# A nanobody against a cytoplasmic protein from Desulfobacterales

The surface this nanobody covers is made of one face of a helix, the loop leading into it, and a pair of strands alongside. It mixes hydrophobic side chains with charged and polar ones. The structures and binding outcomes here are all computed, and no experiment stands behind them.

Target sequence: MTANNDQDDIVIIPHNKLKPETLQALIEDFVGREGSDYGKVKFSFEEKMQQVRRKLRSGRAMITFDQKSQTCNIVSENDPRVKAALNPGK

Starting nanobody: QVQLAESGGGLVQPGGSLRLSCSASGGNFLLLTMGWYRQAPGKQRELVASIRSLIGDITNYADSVKGRFTISRDNVEKRVYLEMNNLKPEDTAVYYCNARRRGVDYWGQGTQVTVSS

Folding the sequences together gives this model.
């Protein structure tokens, strides 16, 4: 099997470059997949979305586009795929 | 879960035009890469055109249809279209709407396009 990773297939997209409606949809998708803890103090859906927007503005979260799967995702700044994309080569 | 329904197929003479439509429900339409594939009898299914929403709408076409076919999307109505012009007998196939997200493909049931004198 090829050992070549998918580093060349992952692109970091600045969140302010996405169409606003696409960014909104991506954040909604991300928050909706996290679910909520039953019986615990929890943030509203809108509050969770604002938290994600703050992380994107501060750089603690980033948007990736996987060219092979044609998928946008929100990931941590520490995600290995993000680190690889920021330091291309090899 | 994403559900797709195609329409607009039919019989047309060479040089004619057809417009295929696909409605999508379920999932988040803006995050789907939408596309049209076709399959002629005895052949493998092939990509005809795709469109995705990112920085802008980004389209891709098979070489055999460039300049003749146009893919577009309506994000309000959650529809994708394939405008087919200057149709040729080799365009005869079942056309399938496709949606892709996170490596998962969703398919419609297909609509027949027949180009014949």
């Amino acid at each position: 099997m090829t050992a070549n990773n998918d580093q060349d297939d992952i692109v970091i997209i600045p969140h302010n470059k996405l169409k606003p409606e696409t960014l909104q949809a991506l954040i909604e998708d991300f928050v909706g997949r996290e679910g909520s803890d039953y019986g615990k103090v929890k943030f509203s859906f809108e509050e969770k979305m604002q938290q994600v927007r703050r992380k994107l503005r501060s750089g603690r979260a980033m948007i990736t586009f996987d060219q092979k799967s044609q998928t946008c995702n929100i990931v941590s700044e520490n995600d290995p795929r993000v680190k690889a994309a920021l330091n291309p080569g090899k | 879960q994403v559900q797709l329904a195609e329409s607009g197929g039919g019989l047309v003479q060479p040089g004619g035009s057809l417009r295929l439509s696909c409605s999508a429900s379920g999932g988040n339409f803006l995050l789907l890469t939408m596309g049209w594939y076709r399959q002629a009898p005895g052949k493998q299914r092939e990509l005809v055109a795709s469109i995705r929403s990112l920085i802008g709408d980004i389209t891709n076409y098979a070489d055999s249809v460039k300049g003749r076919f146009t893919i577009s999307r309506d994000n309000v109505e959650k529809r994708v279209y394939l405008e087919m012009n200057n149709l040729k007998p080799e365009d005869t196939a079942v056309y399938y709407c496709n949606a892709r997200r996170r490596g998962v493909d969703y398919w419609g049931q297909g609509t027949q396009v027949t180009v014949s004198s």

Numbering runs sequentially along each chain, without an antibody scheme. At the start, the binder's CDR1 lies along the target helix at Glu21, Ala25, Leu26 and Asp29. CDR2 reaches from target Lys17 and Lys19 across to Phe65 and Gln70 on the strands, and two CDR3 arginines pair with target Asp29. Each mutant is built on the running best and compared with it.

## CDR1 and CDR2 at the helix and its preceding loop

The first mutant changes Arg52 to Asn and Ile55 to Leu, and the predicted verdict is destabilizing for binding. Arg52 lies against target Phe65 and hydrogen bonds to Gln70, while Ile55 rests on target Lys17. Asparagine has less reach and leucine branches differently, but the mutant has no dependable pose, and the two effects cannot be separated.

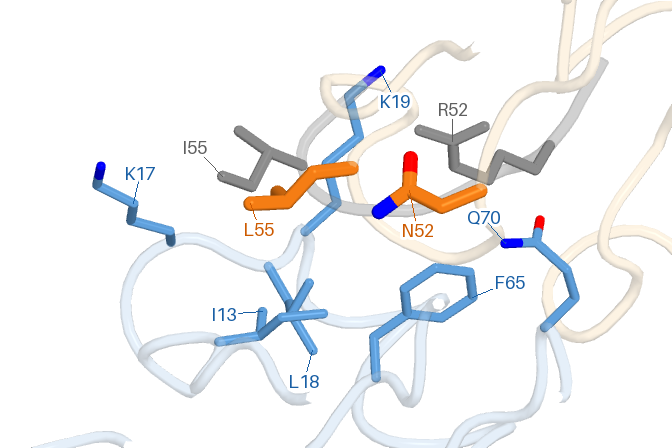
Arg52 to Asn and Ile55 to Leu near target Lys17, Phe65 and Gln70, with old side chains in gray, new ones in orange and target residues in blue. Each close-up shows one of several predicted models, with close polar atoms joined by dashes; the description keeps to bonds found in a majority of the models.

If Asn28 to Pro and Leu31 to Phe are engineered into CDR1, the target is predicted to find the binder a far looser partner. Asn28 only grazes target Ala25, whereas Leu31 sits against Ala25, Leu26 and Asp29. The pair restricts the backbone and adds bulk at once, and the mutant cannot be placed reliably.

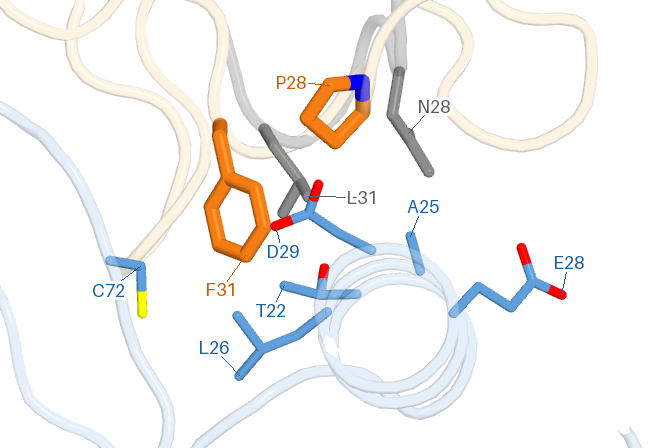
Asn28 to Pro and Leu31 to Phe beside target Ala25, Leu26 and Asp29.

With Ile55 to Phe alone, the binder is expected to bind more weakly than the running best. Isoleucine offers a compact hydrophobic surface to target Lys17. A ring may be too large here, though no clear pose emerges to confirm that.

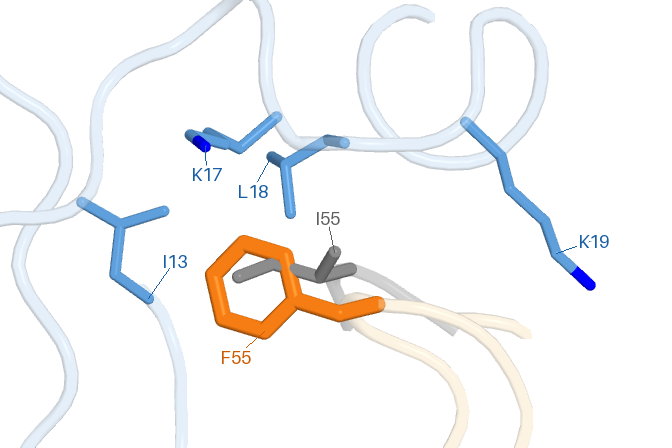
Ile55 to Phe near target Ile13, Lys17 and Leu18.

In the modelled complex, the mutant with Asn28 to Gly and Ile55 to Asp binds less favorably than the running best. Aspartate could in principle pair with target Lys17, but it gives up isoleucine's packing, and glycine makes CDR1 more flexible. The binding geometry is uncertain, and either change could be responsible.

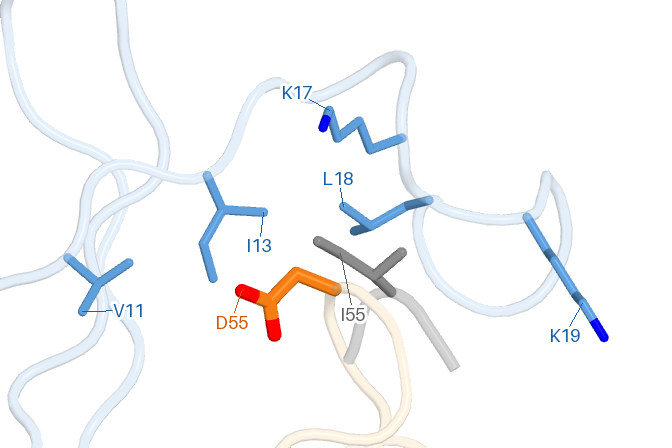
Ile55 to Asp near target Ile13, Lys17 and Lys19.

Carrying Leu31 to Ile and Leu54 to Asn, the binder is predicted to be impaired in binding. Leu54 nestles among target Leu18, Phe65 and Cys72, and its backbone hydrogen bonds to that of Lys19. A polar amide plausibly suits that greasy patch poorly, but the helix contact at position 31 is reshaped too, and the pose is unresolved.

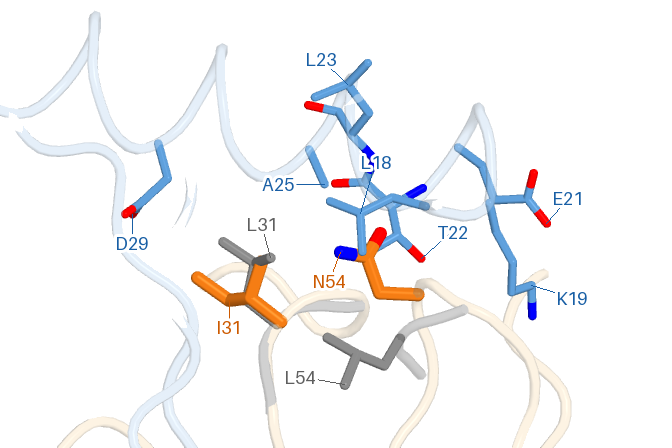
Leu31 to Ile and Leu54 to Asn, laid onto the earlier design's pose, near target Leu18, Lys19, Ala25 and Asp29.

## CDR2 between the strands and the loop

The computed effect of Arg52 to Ile on binding is positive. The hydrogen bond to target Gln70 goes, while the packing against Phe65 stays. I infer that a compact hydrocarbon suits this aromatic neighbor better than a long, charged side chain that is costly to desolvate. Ile52 is carried forward in the running best.

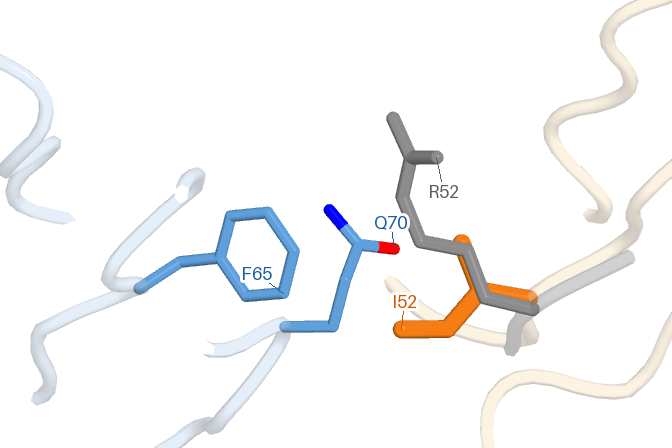
Arg52 to Ile beside target Phe65 and Gln70.

For Leu54 to Ala with Asp57 to Trp, the prediction is strongly destabilizing. Alanine removes most of the side chain that meets target Leu18, Phe65 and Cys72, and tryptophan cannot replace the salt bridge from Asp57 to target Lys19. Either loss could matter, and the mutant finds no convincing position on the target.

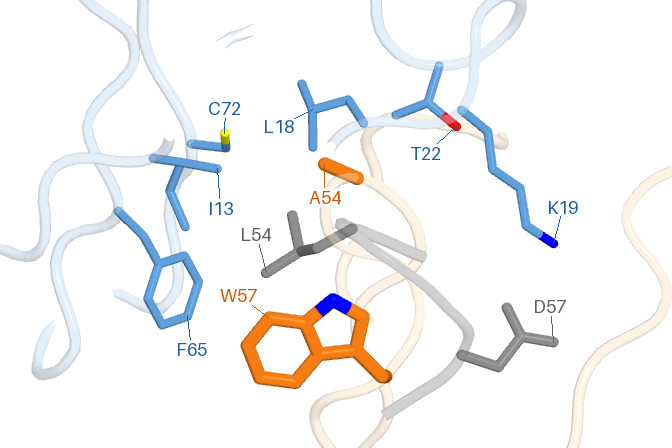
Leu54 to Ala and Asp57 to Trp near target Leu18, Lys19, Phe65 and Cys72.

## The helix face around Ala25 and Asp29

Put Leu31 to Phe alone into the running best, and the target is expected to find it a much looser partner. Leucine's contacts with target Ala25, Leu26 and Asp29 give way to an ill-defined pose. The ring may be hard to accommodate in this version of the loop.

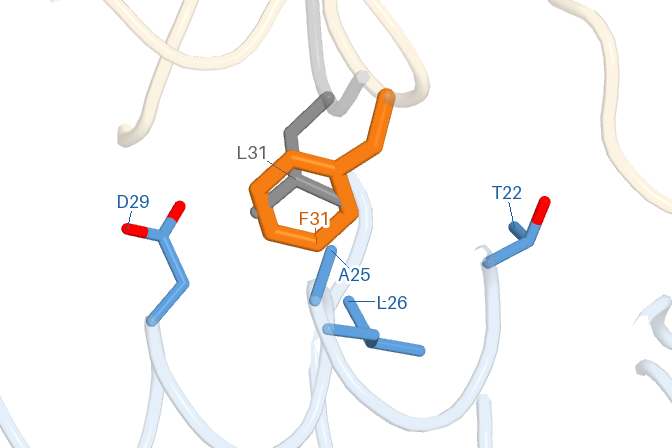
Leu31 to Phe against target Ala25, Leu26 and Asp29.

With Leu31 to Phe and Ser53 to Asp together, predicted binding is weaker than for the running best. Phe31 does reach the same helix residues as leucine. Asp53 trades serine's hydrogen bonds to target Lys19 and Thr22 for a salt bridge with Lys19, and the binder's Arg100 gains contacts at target Ser69 and Thr71. However, binder Leu54 and Asp57 lose their bonds to Lys19, and Ile55 leaves target Ile13, so the new salt bridge seems only to displace an existing one.

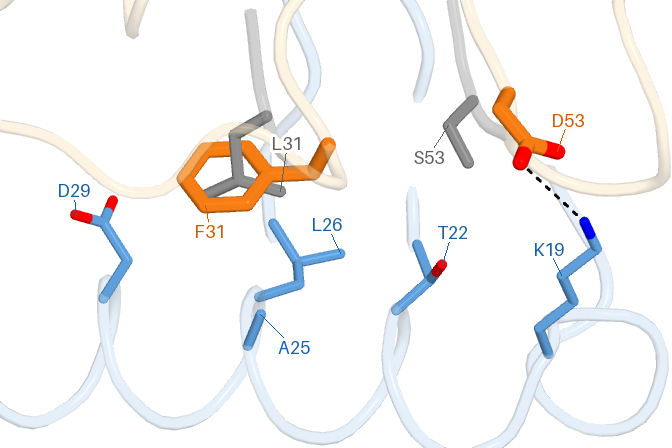
Leu31 to Phe and Ser53 to Asp near target Lys19, Thr22, Ala25, Leu26 and Asp29.

In the modelled complex, the Asn28 to Pro mutant binds about as favorably as the running best. A glancing contact with target Ala25 becomes an equally faint one with Asp29, as suits a residue at the rim. The running best keeps Asn28.

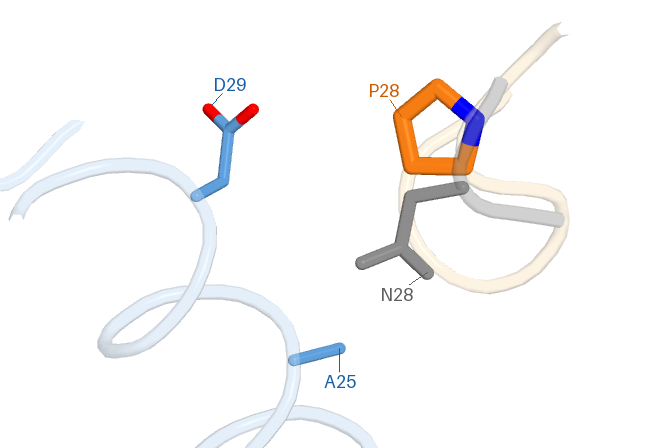
Asn28 to Pro near target Ala25 and Asp29.

Carrying Leu31 to Phe and Arg101 to Tyr, the binder is severely impaired in predicted binding. Arg101 forms a salt bridge with target Asp29 and hydrogen bonds to the backbone of Cys72, and tyrosine cannot supply that charge. No trustworthy pose results, but Phe31 alone does similar damage, so this says little about the tyrosine.

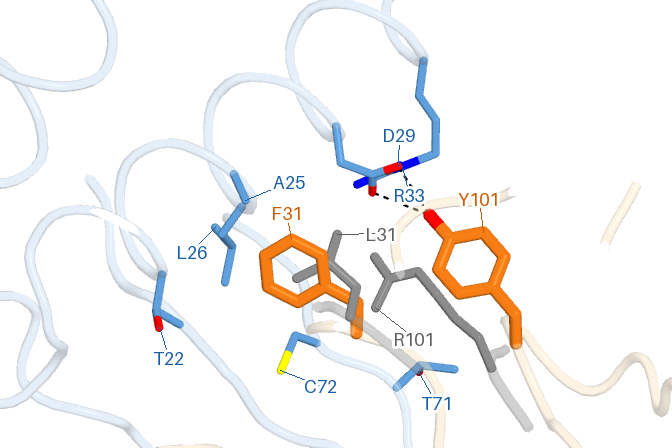
Leu31 to Phe and Arg101 to Tyr near target Leu26, Asp29, Arg33 and Cys72.

The computed effect of Asn28 to Pro with Leu31 to Phe, now alongside Ile52, is positive. Phe31 covers target Ala25, Leu26 and Asp29, and Pro28 just brushes Asp29. The binder's Leu30 gains target Thr22, while Arg100 and Arg102 gain hydrogen bonds to the target backbone at Ser69 and Asp29. Binder Ser53, Leu54 and Asp57 all lose their bonds to target Lys19. Both changes enter the running best.

Neither change helps alone, so perhaps proline shapes CDR1 in a way that seats the ring. The same pair fares far worse with Arg52 present, which makes the predicted gain dependent on CDR2 as well.

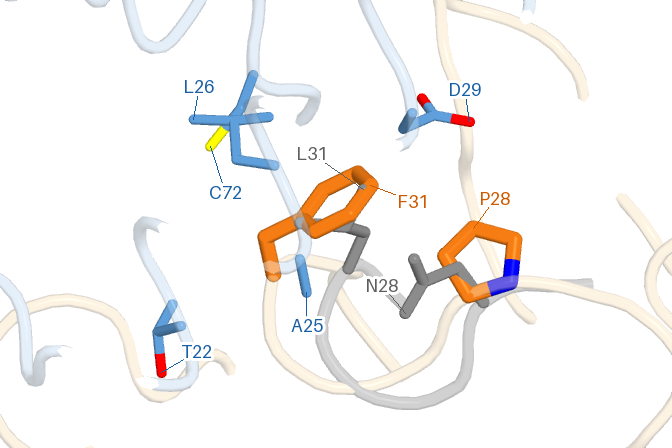
Asn28 to Pro and Leu31 to Phe by target Thr22, Ala25, Leu26 and Asp29.

Arg101 to Tyr, this time by itself, is predicted to be strongly destabilizing for binding. The salt bridge to target Asp29 is no longer possible, and the pose becomes uncertain. With the change isolated, it is reasonable to read that charge pair as an anchor.

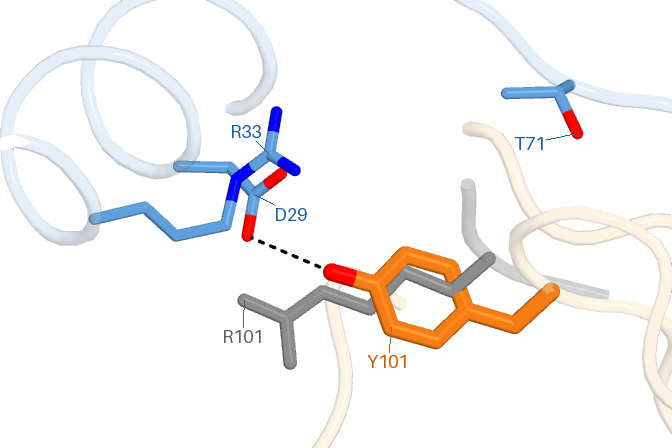
Arg101 to Tyr near target Asp29, Arg33 and Thr71.

If Ser53 to Asp is introduced now, the target is expected to find the binder a far looser partner. Ser53 has no persistent target contact in the running best. Aspartate hydrogen bonds to target Thr22, but the binder shifts: Leu30 leaves Thr22, and Phe31 leaves Ala25 and Leu26. New contacts from binder Leu32, Ile58 and Asn60, to target Leu26, Phe65 and Gln70 respectively, apparently fail to compensate.

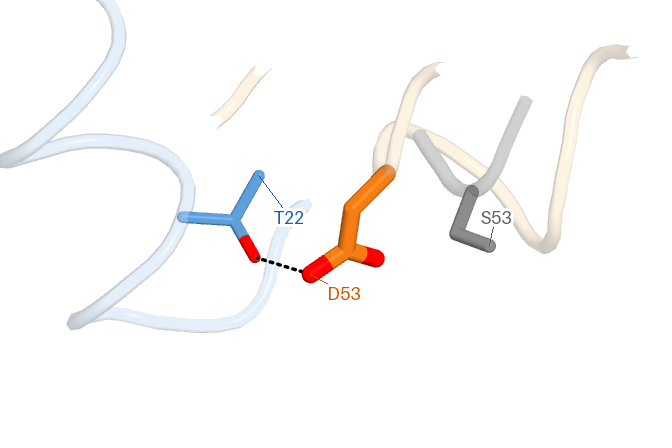
Ser53 to Asp beside target Thr22.

With Leu30 to Tyr, the binder is predicted to bind much more weakly than the running best. Both side chains lie against target Glu21 and Thr22, so the contacts do not explain the drop.

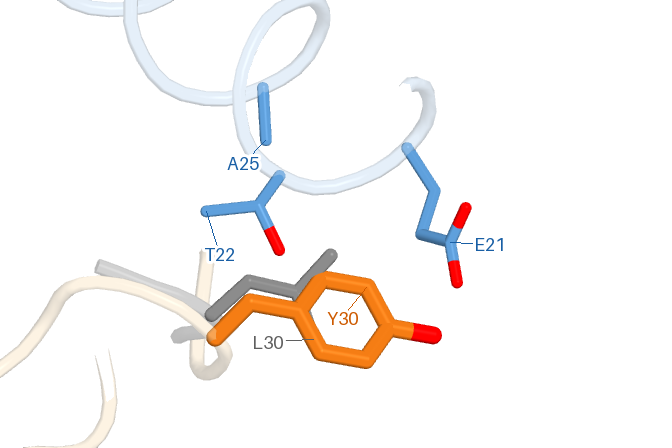
Leu30 to Tyr near target Glu21, Thr22 and Ala25.

In the modelled complex, the Phe31 to His mutant binds far less favorably than the running best. Histidine keeps the contacts with target Ala25, Leu26 and Asp29 and adds a hydrogen bond to Asp29. The binder's Arg100 and Arg101 also gain packing, on target Thr71 and Asp29. The likely cost is burying a polar ring against alanine and leucine, which extra contacts need not repay.

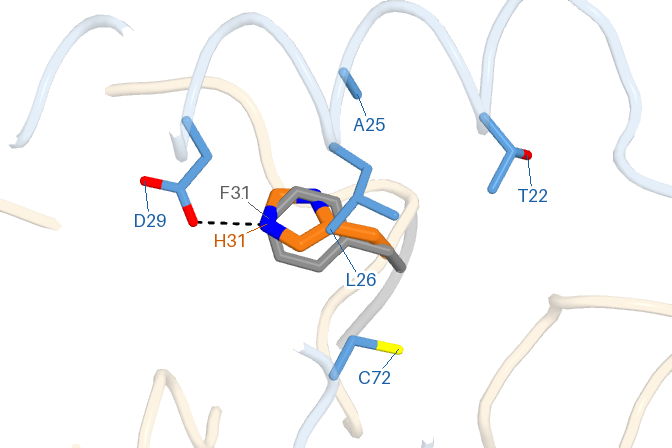
Phe31 to His against target Ala25, Leu26 and Asp29.

## CDR3 at the strand edge and CDR1 on the helix

Carrying Arg100 to Lys, the binder is improved in predicted binding. Arginine's hydrogen bond to the backbone of target Ser69 is replaced by lysine packing against Gln70. The charge is conserved, so the slimmer side chain may simply fit this edge more easily. Lys100 joins the running best.

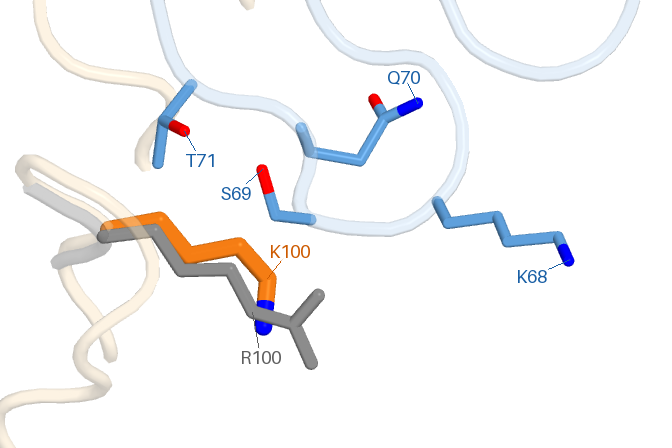
Arg100 to Lys near target Ser69, Gln70 and Thr71.

The computed effect of Leu30 to His with Phe31 to Leu is strongly negative. Histidine brings polarity to where leucine meets target Glu21 and Thr22, and position 31 loses its ring over Ala25 and Leu26. The mutant has no well-defined pose, and I cannot divide the loss between the two changes.

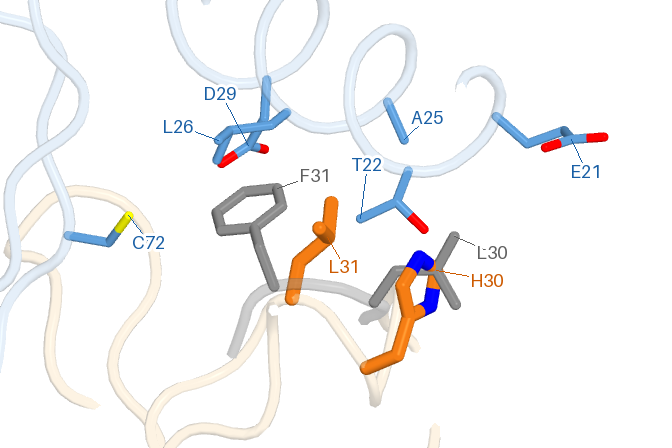
Leu30 to His and Phe31 to Leu near target Glu21, Thr22, Ala25, Leu26 and Asp29.

## What this surface wants from a binder

The best design overall combines Asn28 to Pro, Leu31 to Phe, Arg52 to Ile and Arg100 to Lys. It is predicted to bind far better than the starting nanobody, with a confidently modelled interface.

Its sequence: QVQLAESGGGLVQPGGSLRLSCSASGGPFLFLTMGWYRQAPGKQRELVASIISLIGDITNYADSVKGRFTISRDNVEKRVYLEMNNLKPEDTAVYYCNAKRRGVDYWGQGTQVTVSS

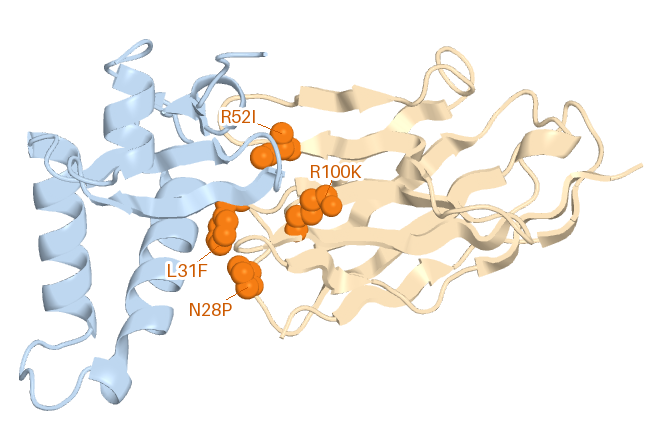
The whole final complex, with the target in pale blue, the binder in pale orange and the side chains that differ from the start as orange spheres.

On the target helix, the predictions favor hydrophobic cover: binder Leu30 against Glu21 and Thr22, and Phe31 over Ala25, Leu26 and Asp29, provided Pro28 and Ile52 accompany it. In CDR2 they favor aliphatic side chains, with Ile52 on target Phe65, Leu54 on Cys72 and Ile55 on Lys17, although Leu54 is never changed alone.

Target Asp29 calls for positive charge, supplied by binder Arg101 and by Arg102, which also lies against the like-charged target Arg33. Along the strand, binder Lys100 packs against target Gln70, while Thr33 and Gly103, both untested, hydrogen bond to Gln70 and Thr71.

The predictions argue against tyrosine at binder position 30 or 101, histidine at 31, aspartate at 53 and phenylalanine at 55. They also discourage chasing polar bonds for their own sake: every accepted mutant gives up at least one, and added bonds at positions 31 and 53 come with weaker predicted binding.